# A minibinder for a bacterial surface antigen domain-containing protein

The target is a surface antigen domain-containing protein from bacteria.

Target sequence: MQFQFLRPTTALCILLGGICQPAQALELRWLQYSPVRYFTDKDWDMMKETARQLLNSGKDGDSATWENPESGNQGSLRALSTIEKGGTTCREAEITNQAKKRSGTSRFIFCRQADGTWKISR

Starting binder sequence: HREQFEEILRKYRAIKAAVDRDGITYESFKALQKEAKALQKAHIKLDKAAGLPPGSPENKEFLALLKDITDLLIKLKAAIKFAKDD

Co-folded model of the target and the binder:
Amino acid sequence: MQFQFLRPTTALCILLGGICQPAQALELRWLQYSPVRYFTDKDWDMMKETARQLLNSGKDGDSATWENPESGNQGSLRALSTIEKGGTTCREAEITNQAKKRSGTSRFIFCRQADGTWKISR
Amino acid sequence: HREQFEEILRKYRAIKAAVDRDGITYESFKALQKEAKALQKAHIKLDKAAGLPPGSPENKEFLALLKDITDLLIKLKAAIKFAKDD
Repeated sequence: MQFQFLRPTTALCILLGGICQPAQALELRWLQYSPVRYFTDKDWDMMKETARQLLNSGKDGDSATWENPESGNQGSLRALSTIEKGGTTCREAEITNQAKKRSGTSRFIFCRQADGTWKISR
Repeated sequence: HREQFEEILRKYRAIKAAVDRDGITYESFKALQKEAKALQKAHIKLDKAAGLPPGSPENKEFLALLKDITDLLIKLKAAIKFAKDD
């Protein structure tokens, strides 16, 4: 009886069907599906409120998280730096979002508006 | 395939520079989002046509640009959400 009986070749790929997808095609599908694609309106509202509270009250290095049990989605925000420009406060923050076992991280610069709200400057 | 990749990279850099400028508006974010979506589609089409060996240095370069364009779209979606309903 031989212990070596399977060919680690294209034929094995064919036998496993769904695994025979080219690695490049699988990577492209992964890159197309960002976590924010699956965010509900409530997820966005929770993220915006978490950001507002962190940017208003947090120190550089502080983090805040949100989780929506209805969608199962979550995210975190981390304040990175703060700059004063001509009476305007701007803060860099890193936002990590998670949905459907996907995760993505982005950095934003928020600038405080005259009415106290925060808008993304870049 | 190299020429098309370089053109996509040039367009990505232009959109990213525009997103990074001060004073950008909600309407400008929406316009840049439209451009970035078209660029992502073009890059996906190019990646499929190129058929580069998985794990090769050129394949990694192509996927890195696709990730960069996707991250830009995430940034644009968030920026639009924060700019809406002040």

All structures and outcomes here come from comparing computed models of the interface, and none is measured.

## The end of helix 3

The first design makes the substitution A78I in the binder's helix 3, where alanine rests against target W44 and F108. The variant's engagement with the target is predicted to intensify greatly. Isoleucine keeps both aromatic neighbours and also reaches target I95, so it probably fills hydrophobic space that a methyl group leaves empty. Among smaller changes elsewhere, binder G23 gains a backbone hydrogen bond with target S121. This design becomes the running best.

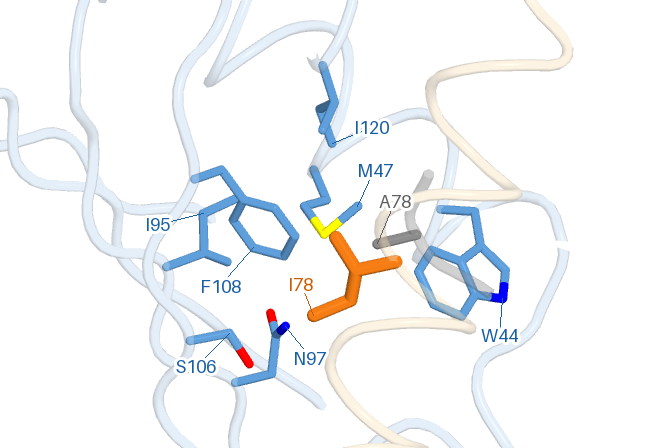
A78I near target W44, I95 and F108, with the old side chain in gray, the new one in orange and target residues in blue. Dashes in these pictures mark polar contacts in a single prediction; a bond that most other predictions lack is treated as absent in the text.

One turn along, F82A replaces a phenylalanine that sits among target M47, K48, A51, I95, F110 and I120. For this binder, the substitution severely hinders predicted binding, and F82 stays. The complex cannot be modelled with confidence, so there are no new contacts to interpret. The ring presumably anchors the binder between a target helix and the neighbouring strands, a gap that alanine is too small to span.

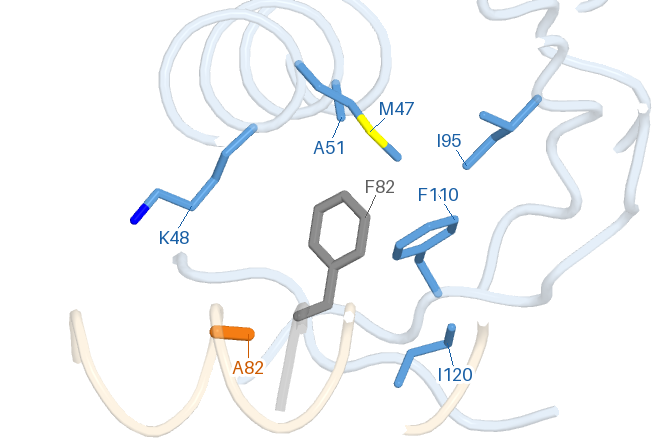
F82A among target M47, K48, A51, I95, F110 and I120.

Next door, A83N changes an alanine that has no consistent contact with the target. This binder is predicted to bind more strongly than the running best, and N83 is carried forward. The asparagine lies against target K119 and I120, hydrogen bonding to K119 through its backbone and to the backbone of I120 through its side chain. Binder D85 also gains a salt bridge with target K119. An amide probably suits this spot because it can satisfy exposed backbone groups on the strand.

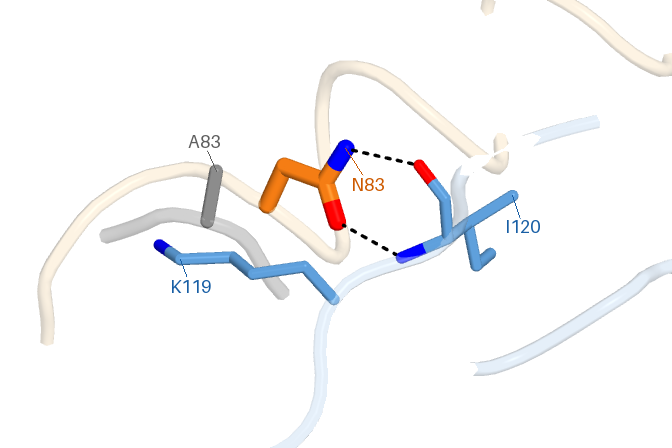
A83N beside target K119 and I120.

K81V replaces a helix 3 lysine that leans on target W44 and hydrogen bonds through its backbone to target K48. The variant is expected to show binding on par with the running best, and is not kept. Although the binder shifts, valine preserves both interactions, which suggests that neither needs lysine's charge or full length.

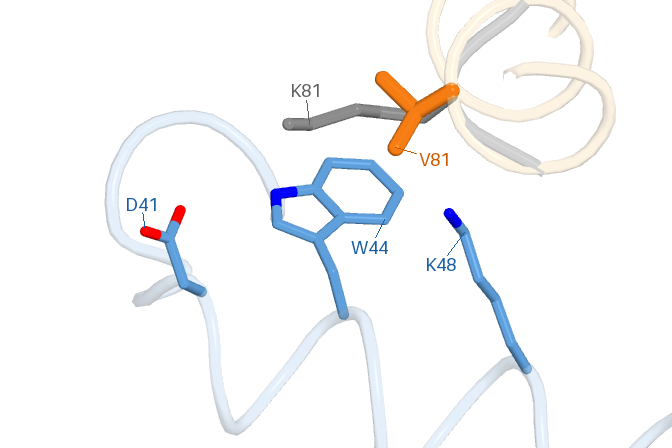
K81V near target D41, W44 and K48.

## Along the target's strands

R21S falls in the loop after binder helix 1, where arginine only grazes target R122. Engagement with the target is predicted to remain steady, and R21 stays. Serine makes similarly faint contact with target S121 and R122, so neither side chain seems to contribute much.

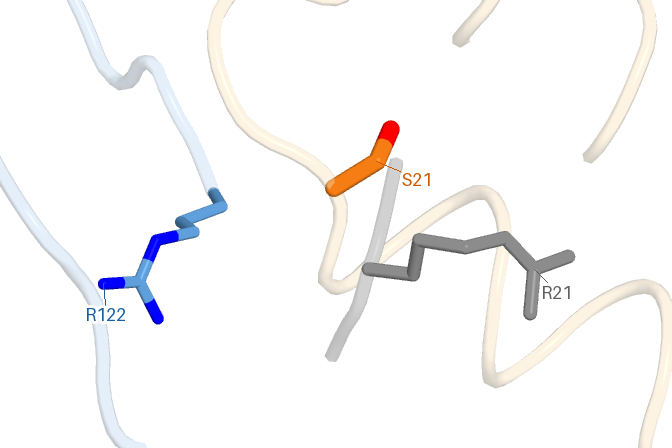
R21S near target R122.

Back on helix 3, K75L replaces a lysine that lies across target F108 and hydrogen bonds to the backbone of target R107. The substitution strongly hinders modelled binding and is dropped. Leucine still meets F108, but the hydrogen bond is gone and the binder moves, separating its K77 from target V36 and its I78 from target M47. Lysine probably does two jobs here, covering the ring with its hydrocarbon stem and reaching the strand with its amine. Leucine can do only the first.

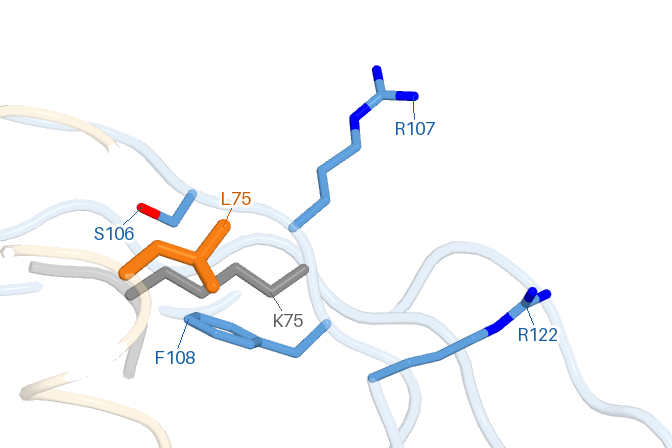
K75L beside target S106, R107, F108 and R122.

## The faces of helices 2 and 3 and the loop between them

Q40Y changes a helix 2 glutamine that has no regular partner on the target. The resulting binder is computed to bind about as strongly as the running best, so Q40 remains. Tyrosine reaches target L26, R29 and W30, while binder I78 loses touch with target M47. The changes may offset each other, or the newly covered patch may simply be worth little.

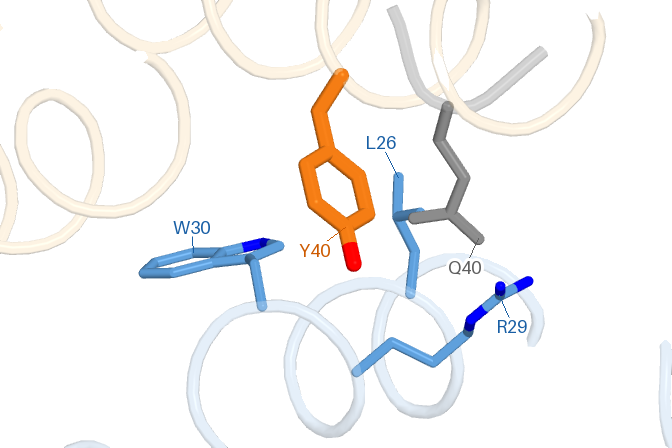
Q40Y near target L26, R29 and W30, with the old binder laid onto the new pose.

I78A restores the starting alanine in place of an isoleucine that now touches target V36, W44, M47 and F108. The variant is expected to show weaker binding than the running best, which keeps I78. Alanine holds on to W44 and F108 but cannot reach the others, and a new contact between binder I74 and target V36 apparently fails to compensate. Hydrophobic bulk seems to matter here even with N83 present.

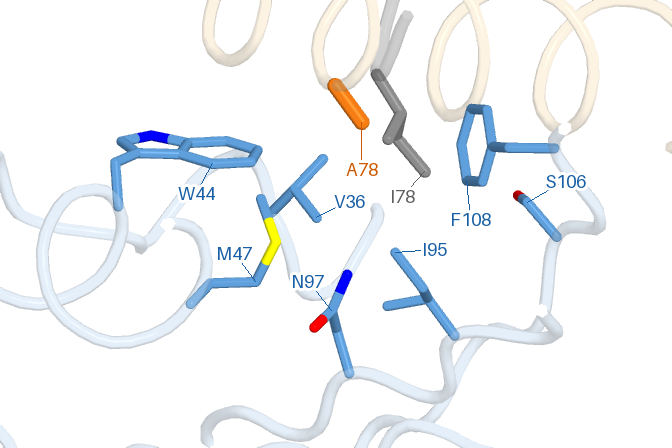
I78A among target V36, W44, M47 and F108.

K67L lies earlier in helix 3. This lysine touches target L31 in the starting model but has no persistent contact in the running best. Predicted engagement stays level, and the substitution is left behind. The binder settles a little differently, yet leucine finds no lasting partner either, so its hydrophobic surface probably goes unused.

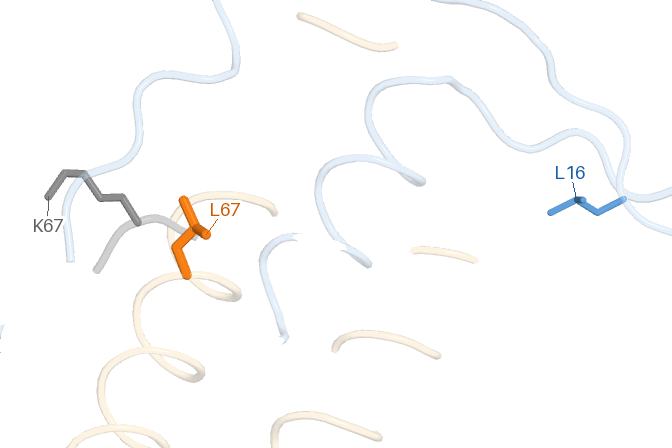
K67L with target L16.

In the loop joining binder helices 2 and 3, P54M replaces a proline that makes no stable contact with the target. The substitution is binding-neutral in the prediction and is not retained. Methionine reaches target A23, and binder N59 gains a hydrogen bond to target Q24. These contacts may be too peripheral to add much.

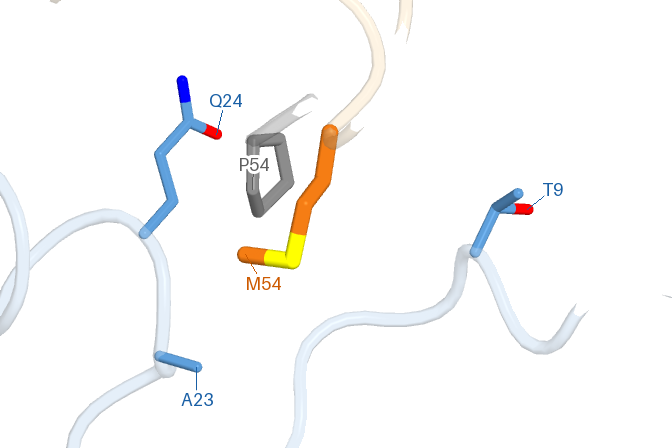
P54M near target T9, A23 and Q24, with the old binder superimposed on the new pose.

The next design combines Q40A, L52M and K75G. Binder Q40 and the loop residue L52 have no steady partners, whereas K75 meets target F108 and the backbone of R107. This binder is predicted to bind far more weakly than the running best, and all three substitutions are discarded. A40 and M52 remain unengaged, glycine only brushes target S106 and F108, and the binder shifts. Losing the lysine is the likeliest cause, given K75L, though this design does not isolate it.

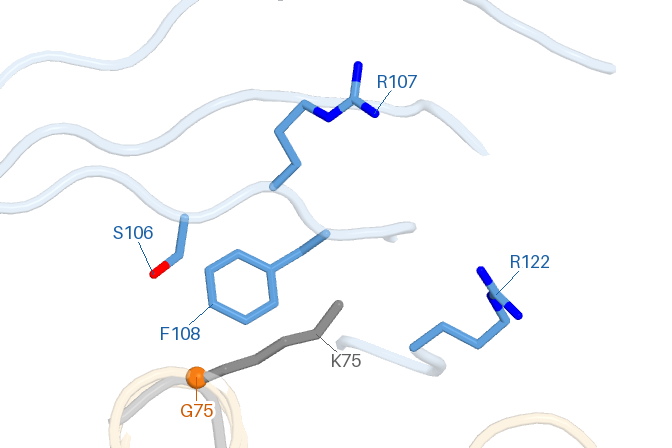
K75G beside target S106, R107, F108 and R122.

D47G removes a helix 2 aspartate that touches target L28 in the starting model but has no dependable contact in the running best. Binding is expected to be on par with the running best, which is unchanged. Glycine makes no contact to speak of either, suggesting that the carboxylate does little for the interface.

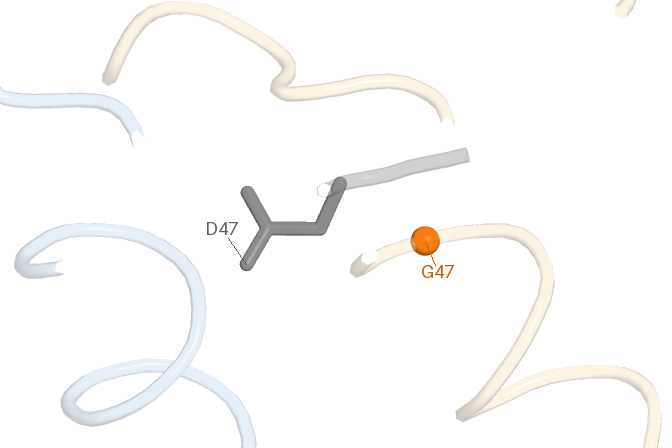
D47G with the old binder laid onto the new pose and no target residue close enough to draw.

## The target's last strand and the patch around L28 and Q32

F29Y in helix 2, L63A in helix 3 and D85G in the binder's tail come together. In the running best, neither F29 nor L63 consistently touches the target, while D85 forms a salt bridge with target K119. The variant's predicted engagement fades, and it is set aside. Tyrosine gains contact with target I120 and a hydrogen bond to the backbone of R122, A63 stays unengaged, and G85 hardly reaches K119. The lost salt bridge may outweigh the tyrosine's gains, but the three effects cannot be separated.

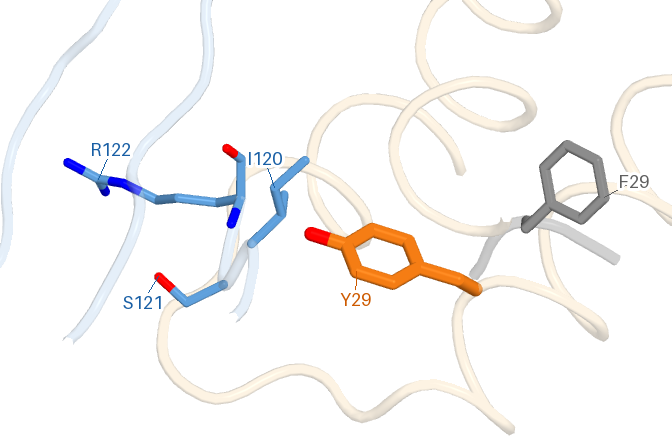
F29Y near target I120, S121 and R122, with the old binder overlaid on the new pose.

N83F replaces the asparagine that hydrogen bonds with target K119 and I120. For this binder, the substitution greatly hinders computed binding, so N83 stays. Phenylalanine only skims those residues and the hydrogen bonds disappear. The binder moves, its F82 leaving target W118 and its D85 trading target K119 for K48. Since both alanine and phenylalanine fare worse than asparagine, the position probably depends on polar pairing with the strand more than on size.

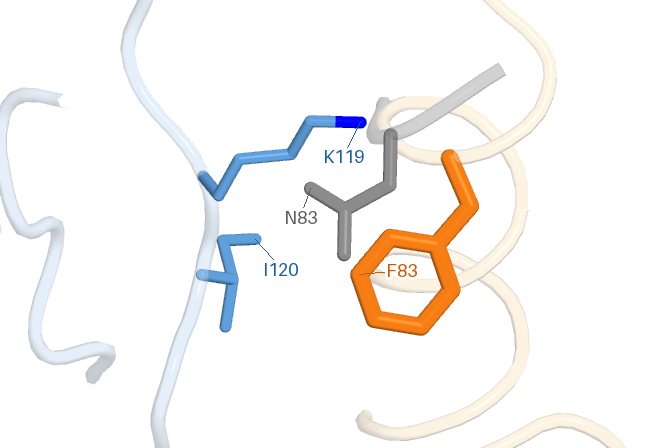
N83F beside target K119 and I120.

Q40K returns to the unpartnered glutamine on helix 2. This binder is modelled to bind about as strongly as the running best and is not adopted. Lysine rests against target Q32 and hydrogen bonds to its backbone. As with tyrosine, added contact brings no clear gain, and the contacts alone do not explain why.

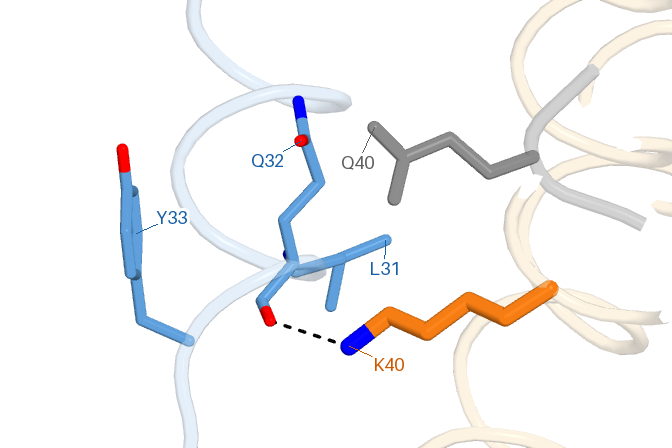
Q40K near target L31, Q32 and Y33, with the old binder laid onto the new pose.

Another design combines I24N, D47I and I74G. Binder I24, in the loop after helix 1, pairs backbone to backbone with target S121, D47 has no regular partner, and I74 on helix 3 touches target S34. The variant is expected to show stronger binding than the running best, and all three substitutions are carried forward.

Asparagine keeps the backbone pairing and adds a side-chain hydrogen bond to the backbone of target S121, while I47 finds a hydrophobic partner in target L28. G74 makes only glancing contact with target S34 and V36, but may let the helix settle closer, since binder T70 now reaches target Y33. Binder G23 and Q40 also gain hydrogen bonds, to target S121 and Q32 respectively, while binder K81 loses its bond to target K48. Any of the three substitutions could account for the gain.

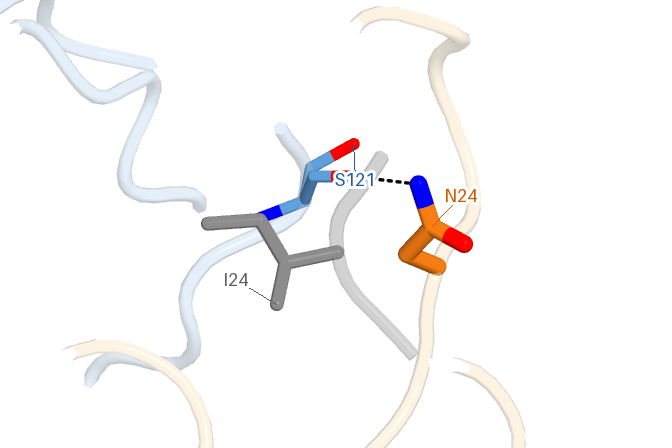
I24N beside target S121, with the old binder superimposed on the new pose.

G23L, F29K and A79F all face the target's last strand. The backbone of binder G23 hydrogen bonds to target S121, and both F29 and A79 now lie against target I120. Engagement is predicted to weaken, and the running best stands. L23 loses the hydrogen bond and K29 leaves I120, although F79 still touches it. Binder D22 also loses its salt bridge with target R122, and N24 its backbone pairing with S121. The loop may need glycine's flexibility, lysine may suit I120 poorly, or the larger ring may crowd the strand, and this design cannot distinguish among them.

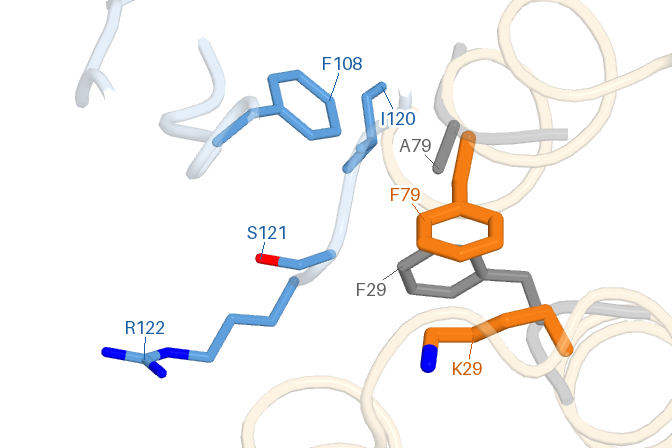
A79F and F29K near target F108, I120, S121 and R122.

## The whole interface

The best design overall carries I24N, D47I, I74G, A78I and A83N. It is predicted to bind far more strongly than the start, and its interface is modelled with confidence.

Final binder sequence: HREQFEEILRKYRAIKAAVDRDGNTYESFKALQKEAKALQKAHIKLIKAAGLPPGSPENKEFLALLKDITDLLGKLKIAIKFNKDD

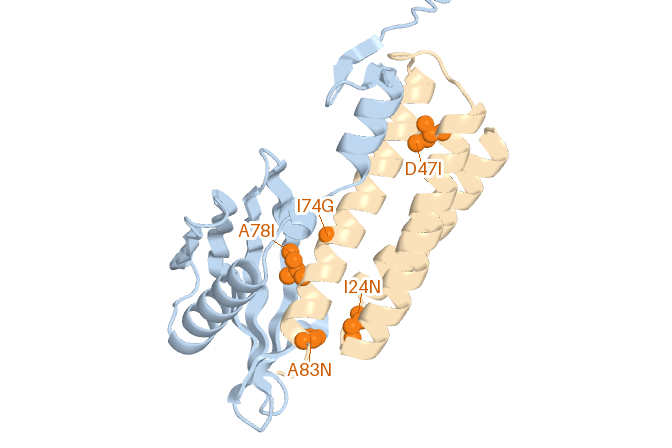
The final complex, with the target in pale blue, the binder in pale orange and side chains that differ from the start as orange spheres.

The predictions favor a binder anchored by large hydrophobic side chains near the end of helix 3. Isoleucine at 78 fits against target V36, W44, M47 and F108, and phenylalanine at 82 sits among target K48, A51, F110, W118 and I120. On either side, they favor polar groups that reach the target's backbone: lysine at 75 for target R107, and asparagine at 83 for target I120.

Other preferences rest on combined substitutions and are less certain. They include a binder loop with G23 and N24 paired to target S121, isoleucine at 47 against target L28, glycine at 74, F29 and A79 beside target I120, and an aspartate at 85 for target K119. Single substitutions at binder positions 21, 40, 54, 67 and 81 leave predicted binding about level, even when they add contacts.

The changes to avoid are shrinking 78 or 82 to alanine and exchanging the hydrogen-bonding side chain at 75 or 83 for a hydrophobic one. In these models the target favors hydrophobic bulk between its helix and strands, and polar partners where its strand backbone is exposed.